# A nanobody against the molybdopterin synthase sulfur carrier subunit

The surface this nanobody covers is mostly a patch of β-strands on the molybdopterin synthase sulfur carrier subunit from Actinomycetes, with an acidic loop on one side and the C-terminal tail on the other.

Target sequence: MTFSACAPDRWGEGVASASLEVPGTLAPLWGEQRRAVIEFDTGAPLADFLDQAAQGHPRFARRIRDETGAVRRYVNVFIDGENARALEGLATVVPDGASVLIIQSVAGG

Starting nanobody: QVQLQESGGGLVQAGGSLRLSCAASGNSSLLKLMGWYRQAPGKEREFVAAIQTSGYTVYADSVKGRFTISRDNAKNTVYLQMNSLKPEDTAVYYCASLVKGYWGQGTQVTVSS

Folding the sequences together gives this model.
Amino acid sequence: MTFSACAPDRWGEGVASASLEVPGTLAPLWGEQRRAVIEFDTGAPLADFLDQAAQGHPRFARRIRDETGAVRRYVNVFIDGENARALEGLATVVPDGASVLIIQSVAGG
Amino acid sequence: QVQLQESGGGLVQAGGSLRLSCAASGNSSLLKLMGWYRQAPGKEREFVAAIQTSGYTVYADSVKGRFTISRDNAKNTVYLQMNSLKPEDTAVYYCASLVKGYWGQGTQVTVSS
Repeated sequence: MTFSACAPDRWGEGVASASLEVPGTLAPLWGEQRRAVIEFDTGAPLADFLDQAAQGHPRFARRIRDETGAVRRYVNVFIDGENARALEGLATVVPDGASVLIIQSVAGG
Repeated sequence: QVQLQESGGGLVQAGGSLRLSCAASGNSSLLKLMGWYRQAPGKEREFVAAIQTSGYTVYADSVKGRFTISRDNAKNTVYLQMNSLKPEDTAVYYCASLVKGYWGQGTQVTVSS
């Protein structure tokens, strides 16, 4: 096995992947899955990543974002352990190979 | 990678308090977001609380106002102060690194009425 047999991820500069993990309460709305690897365009913001992950799952999409597209206030999205709200929010670029985690909870204080 | 050691579980009467501790070691980037999950018999593991290195905290609705998560970054130790305990809080409590899903062995908390 050499470079010519490498997966598209080495040669596909336009495609990235990251894992998404969701709380168990969302799994029924997301095809009975708790975790999946999502393929998306390299350099895409979190908004596009979430759109890709929610494709075909409108009830899941509505549970994490409202009709304006904003992330609901009781929903936290972490990218490699950093809350997206502390970054660029939905404009935050999702790195290739990132671990994205959704927690449904209120911010503490 | 990451090692997590929970302590502080036990038996307590309803209305009582317990403090759980989690000593963590390993790759510091994997310790950026730490937290607690719990699992009661016959139920799925559920989120309890999480804390970032910065001190930012997140709580499940069921525990907010009763539980407080904190951390000592110098000791890499995360704490869960559990007040006003209810029988419904009975579970095995797991410390977790939430960056990549590392888990401790769990500590039993039993709240009697």

Numbering runs sequentially along each chain rather than by an antibody scheme. Every structure and outcome here is a computer model's assessment of the interface, and none comes from an experiment.

The target's strands expose F78, L101 and I103, which the starting binder covers with L33, L98 and F47, respectively. At the acidic loop, binder K32 pairs with target E82, V99 leans on D80, and Q52 hydrogen-bonds to the backbone of G81. Binder V58, Y59 and K64 lie along the tail.

Each variant is made from the running best, initially the starting nanobody, and is compared with it.

## L33D/L98Y

Predicted binding is weaker with this pair. In the starting binder, L33 of CDR1 rests on target F78 and G81, and L98 of CDR3 meets target L101. The variant has no reliable pose, so its contacts cannot be read. Burying a carboxylate against a phenyl ring would be costly, but the tyrosine could also contribute.

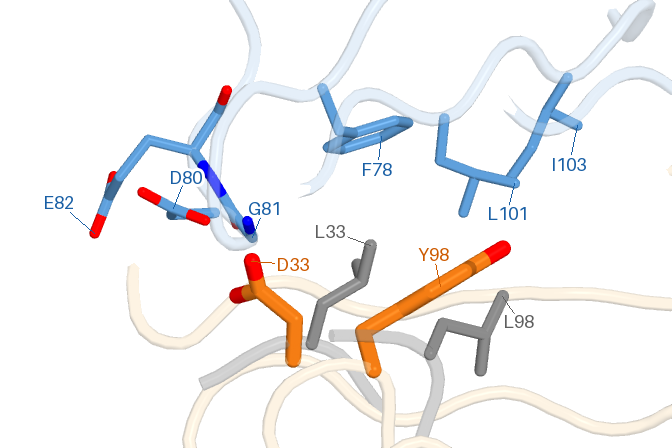
L33D/L98Y is laid onto the earlier pose near target F78 and L101, with old side chains in gray, new ones in orange and target residues in blue. Throughout, dashed lines are the polar contacts of just the one model drawn; the text follows the consensus of the predictions, so the two can differ.

## L98Y

The tyrosine alone also makes a poorer predicted binder, again without a dependable pose. Leucine offers target L101 a compact aliphatic partner, and a longer ring with a hydroxyl may not fit there. The aspartate is therefore not needed for a loss, though its own effect remains unknown.

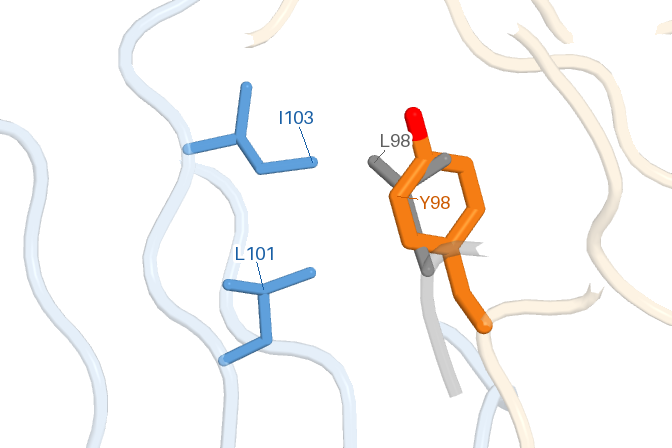
L98Y is shown beside target L101 and I103.

## V99H

This CDR3 mutation is predicted to be harmful. Binder V99 sits against target D80, and although histidine could in principle hydrogen-bond to that acid, the variant cannot be placed with confidence. The site may simply suit a small side chain.

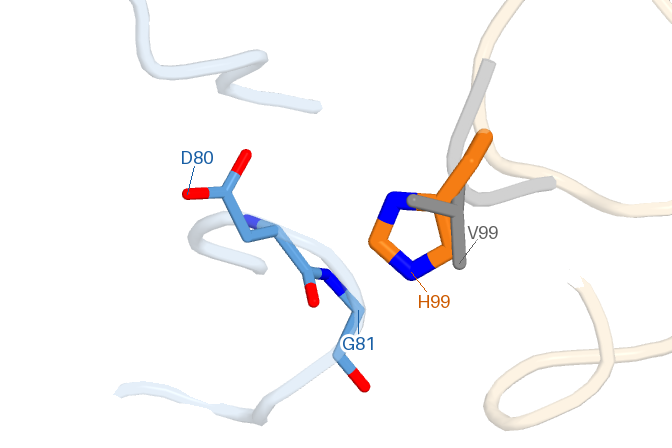
V99H is superimposed on the earlier pose next to target D80 and G81.

## L33I

Even with an isomer of leucine, predicted binding is reduced. The packing against target F78 and G81 gives way to an uncertain pose. Isoleucine is similarly hydrophobic but branches closer to the backbone, which suggests that shape matters at this position.

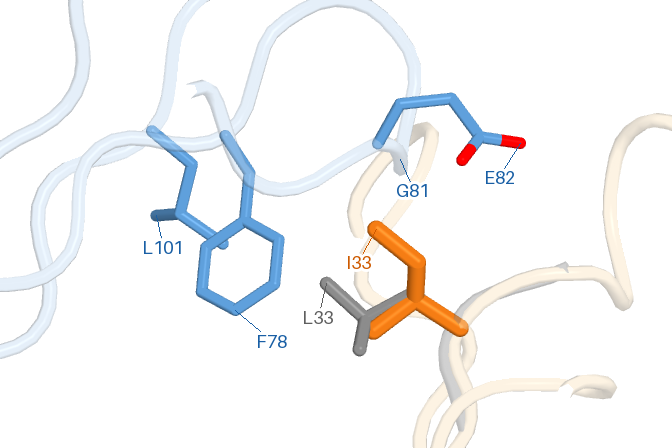
L33I is laid onto the earlier pose beside target F78 and G81.

## Q52H

Predicted binding is much stronger with histidine at this CDR2 position. The glutamine lies against target F78 and hydrogen-bonds to the G81 backbone, whereas the histidine packs against target E82 and hydrogen-bonds to it. Binder K32 also gains a hydrogen bond to the backbone of target D80.

The imidazole is a fairly rigid donor well suited to a carboxylate, and together the two residues probably hold the acidic loop more firmly. Q52H becomes the running best.

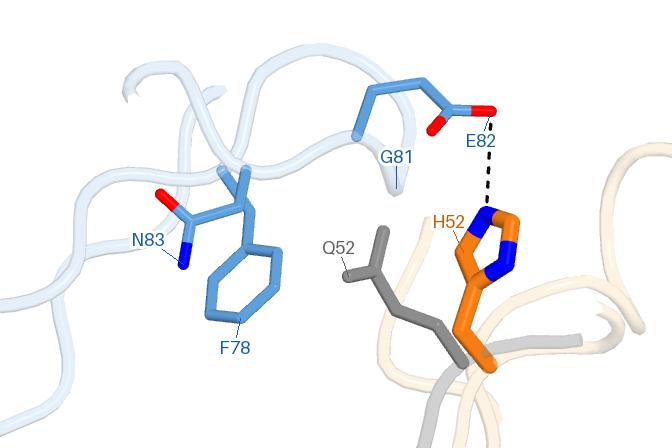
Q52H is shown with target F78, G81, E82 and N83.

## Y56T on the Q52H background

This variant is a far poorer predicted binder. Y56 in CDR2 hydrogen-bonds to target N83. With threonine the pose shifts, and T56 instead touches and hydrogen-bonds to target D48. The short side chain presumably cannot reach N83, a link that may help set the binder's orientation in this background. The tyrosine stays.

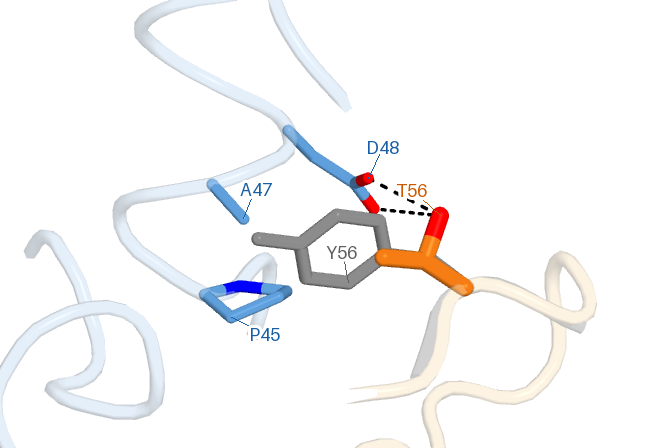
Y56T is shown near target P45, A47 and D48, with the old binder laid onto the new pose.

## V58L

Predicted binding is essentially unchanged. V58 in CDR2 only grazes target N76, I103 and the tail from S105 to G108, while the longer leucine settles against N76, F78 and S105. The closer packing brings no clear benefit here, so Q52H alone remains the running best.

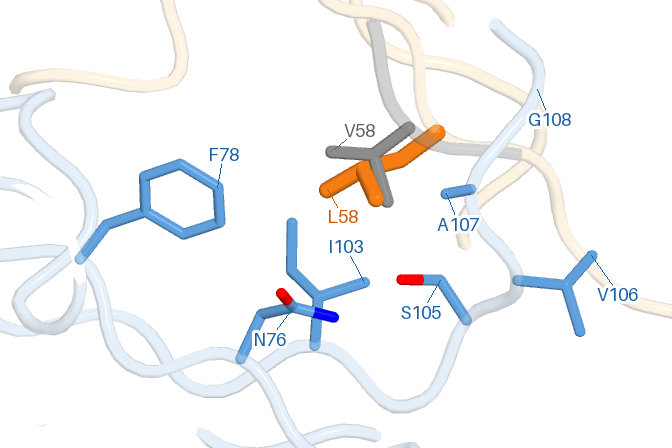
V58L is shown among target N76, F78, I103 and the tail from S105 to G108.

## L98F

Phenylalanine is predicted to destabilize the complex. It contacts target L101 as the leucine does, and the backbone of binder Y59 even gains a hydrogen bond to target S105, so the contacts do not explain the loss. Since both aromatics do worse than leucine, ring shape or bulk is a likelier problem than the tyrosine hydroxyl alone.

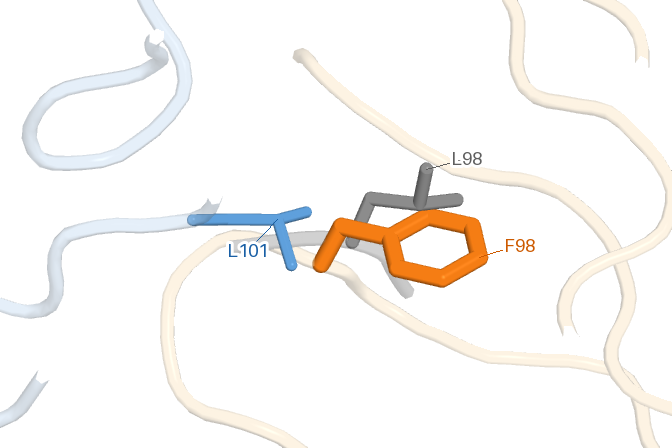
L98F is shown against target L101.

## S29F/V58L

Together these mutations give a better predicted binder. S29 in CDR1 has no lasting contact with the target, but F29 reaches target D80. L58 again lies against N76, F78 and S105, and binder Y56 loses its hydrogen bond to target N83.

Because V58L alone is neutral, the gain probably comes from the phenylalanine covering more of the acidic loop, by itself or in concert with the leucine. The running best is now S29F/Q52H/V58L.

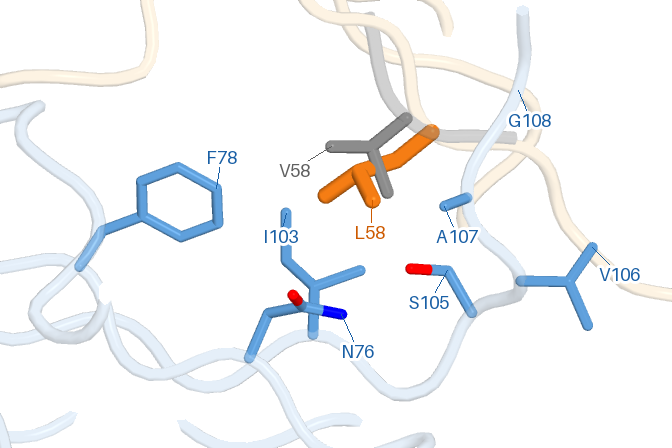
The V58L mutation of this pair is shown with target N76, F78, I103 and S105.

## Y56F/L58V

Predicted binding is reduced. Binder Y56, by now only brushing target N76, N83 and A107, becomes a phenylalanine that meets F78, while valine at 58 keeps only faint contact with the leucine's partners. New packing of binder H52 on target E82 and D61 on V106 does not compensate. The leucine may matter more in this background, but the two mutations cannot be separated.

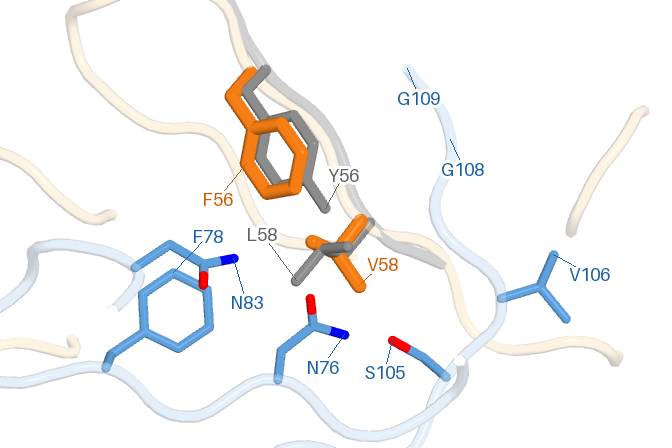
Y56F/L58V is shown with target N76, F78, N83 and S105.

## K32R

This conservative CDR1 mutation is predicted to be harmful. Arginine reproduces the lysine's contacts with the target: the salt bridge to E82, the hydrogen bond to the D80 backbone, and the packing against G81 and E82. Farther away, binder L58 loses touch with target S105. Accommodating the larger guanidinium may nudge the binder, though the local contacts give no clear reason.

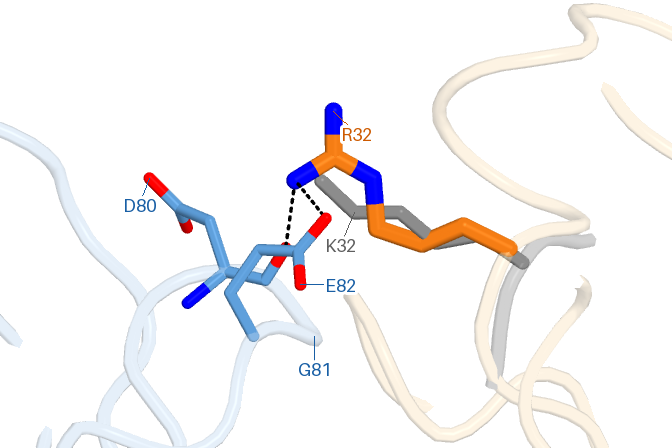
K32R is shown at target D80, G81 and E82.

## L58Q

Predicted binding is much weaker with glutamine. Leucine fits against target N76, F78 and S105, and the variant has no trustworthy pose. Valine and leucine are both tolerated here, so the likely cost is stripping water from an amide to put it beside the F78 ring.

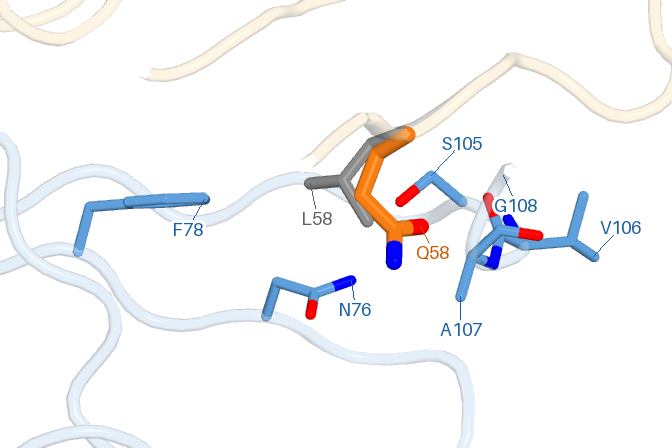
L58Q is superimposed on the earlier pose near target N76, F78 and S105.

## F29Y/L58Y

The two tyrosines are predicted to destabilize the complex severely. Binder F29 covers target D80 and L58 sits by N76, F78 and S105, but neither replacement can be located reliably. Position 29 gains only a hydroxyl while 58 gains a whole ring, which makes crowding at 58 a plausible but unproven cause.

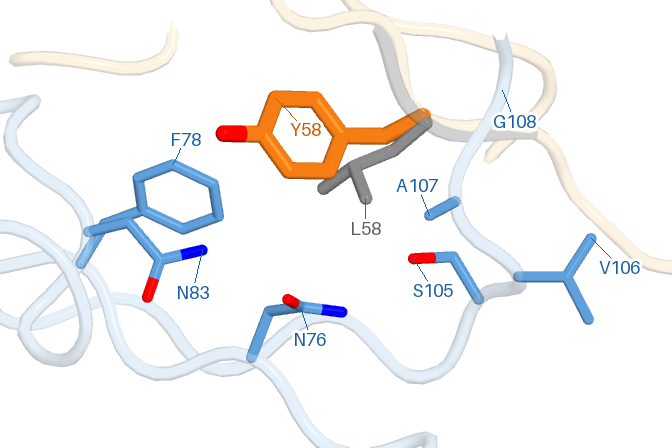
The L58Y mutation of this pair is laid onto the earlier pose among target N76, F78, N83 and S105.

## F29L

Leucine here makes a poorer predicted binder. It does not sustain the phenylalanine's contact with target D80, and binder K100 loses both its salt bridge to D80 and its hydrogen bond to the target G97 backbone. Binder H52 does gain packing on E82. The ring seems to supply reach that leucine lacks, and may also help keep CDR3 in place.

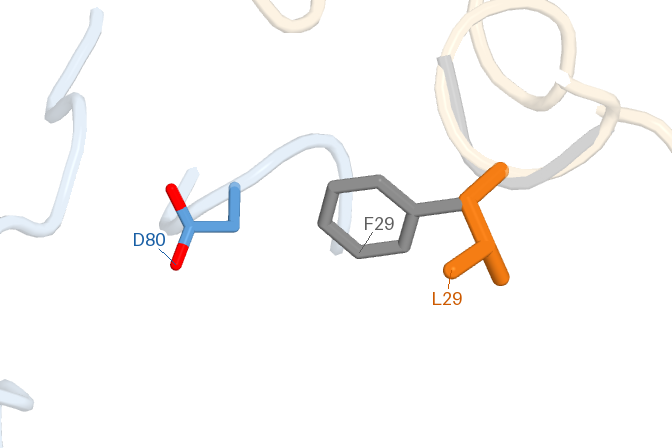
F29L is shown next to target D80.

## Y59Q/K100T

Predicted binding is greatly reduced. Y59 in CDR2 lies against target G108 and makes a main-chain hydrogen bond with V106, while K100 in CDR3 engages target D80 and G97. Neither replacement holds a steady contact.

Binder K64 also loses its hydrogen bond to the target A107 backbone, and binder R45 approaches the like-charged target R34, although H52 again gains packing on E82. Loosening two edges at once could explain the size of the loss, but each mutation's share is unknown.

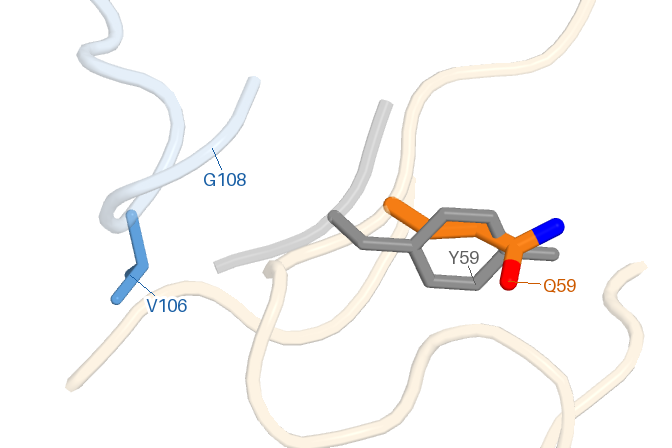
The Y59Q mutation of this pair is shown with target V106 and G108.

## V99R

Arginine is predicted to be very harmful. With binder V99 resting on target D80, a salt bridge looks possible on paper, yet no convincing pose emerges. As with histidine, the simplest reading is that a larger, polar side chain does not fit where the valine does.

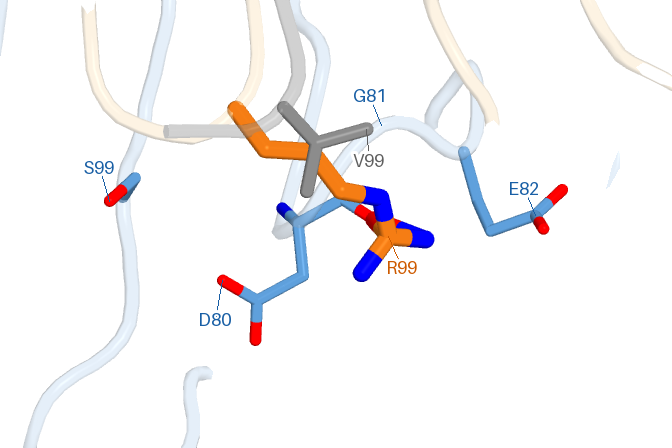
V99R is laid onto the earlier pose near target D80, G81, E82 and S99.

## Y56T on the S29F/Q52H/V58L background

Here predicted binding is improved. Binder Y56 only skims target N76, N83 and A107, and T56 has no persistent contact, so the gain appears to be indirect. Binder H52 adds packing on target E82, L58 trades S105 for I103, and D61 forms a main-chain hydrogen bond with S105. The salt bridge from binder E44 to target R34 is lost, as is the main-chain bond from T57 to G108.

The same mutation is predicted to be very harmful when Y56 hydrogen-bonds to N83. With that bond already gone, removing the ring may let CDR2 settle against the strands. T56 is carried forward.

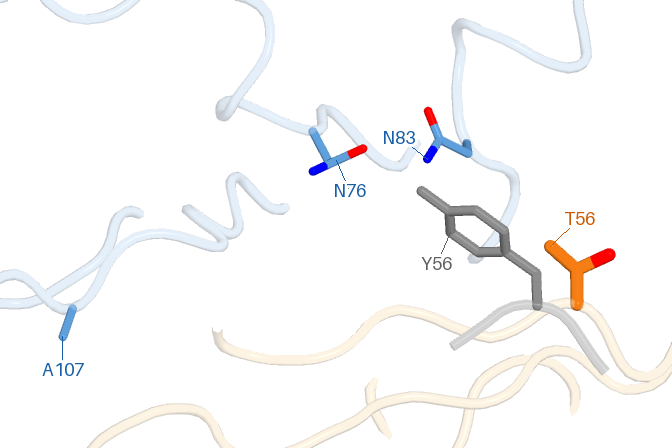
Y56T is shown with target N76, N83 and A107.

## S29F/Q52H/Y56T/V58L and what the target wants

The best design overall carries these four mutations. Its predicted binding is much stronger than that of the starting nanobody, and its interface is modelled with confidence.

Final nanobody: QVQLQESGGGLVQAGGSLRLSCAASGNSFLLKLMGWYRQAPGKEREFVAAIHTSGTTLYADSVKGRFTISRDNAKNTVYLQMNSLKPEDTAVYYCASLVKGYWGQGTQVTVSS

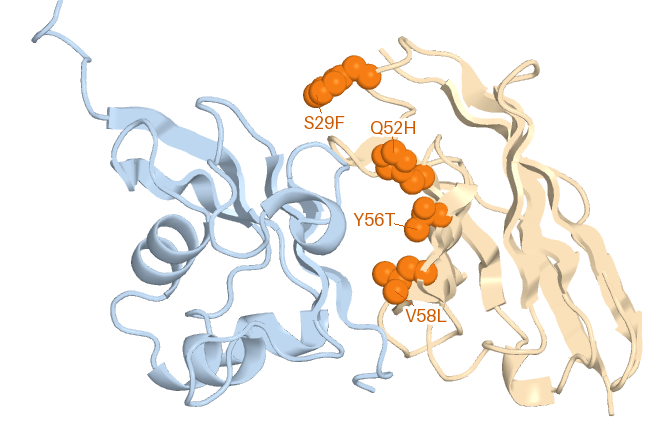
The final complex is shown with the target in pale blue, the binder in pale orange and the side chains of S29F/Q52H/Y56T/V58L as orange spheres.

At the target's acidic loop, D80 to E82, the predictions favor well-placed hydrogen-bond donors with nonpolar cover alongside. On the binder that means histidine at 52, lysine rather than arginine at 32, phenylalanine at 29 and a compact valine at 99. Over target F78, L101 and I103, they favor leucines at 33, 58 and 98 next to the untested F47, although leucine at 58 brings no gain alone.

The predictions argue against aromatics at 98, isoleucine at 33, glutamine at 58, and histidine or arginine at 99, however inviting the nearby acid looks. They also disfavor replacing Y59 and K100 together. Position 56 depends on its neighbors: tyrosine is preferred where it bonds to target N83, and the smaller threonine in the background where that bond is gone.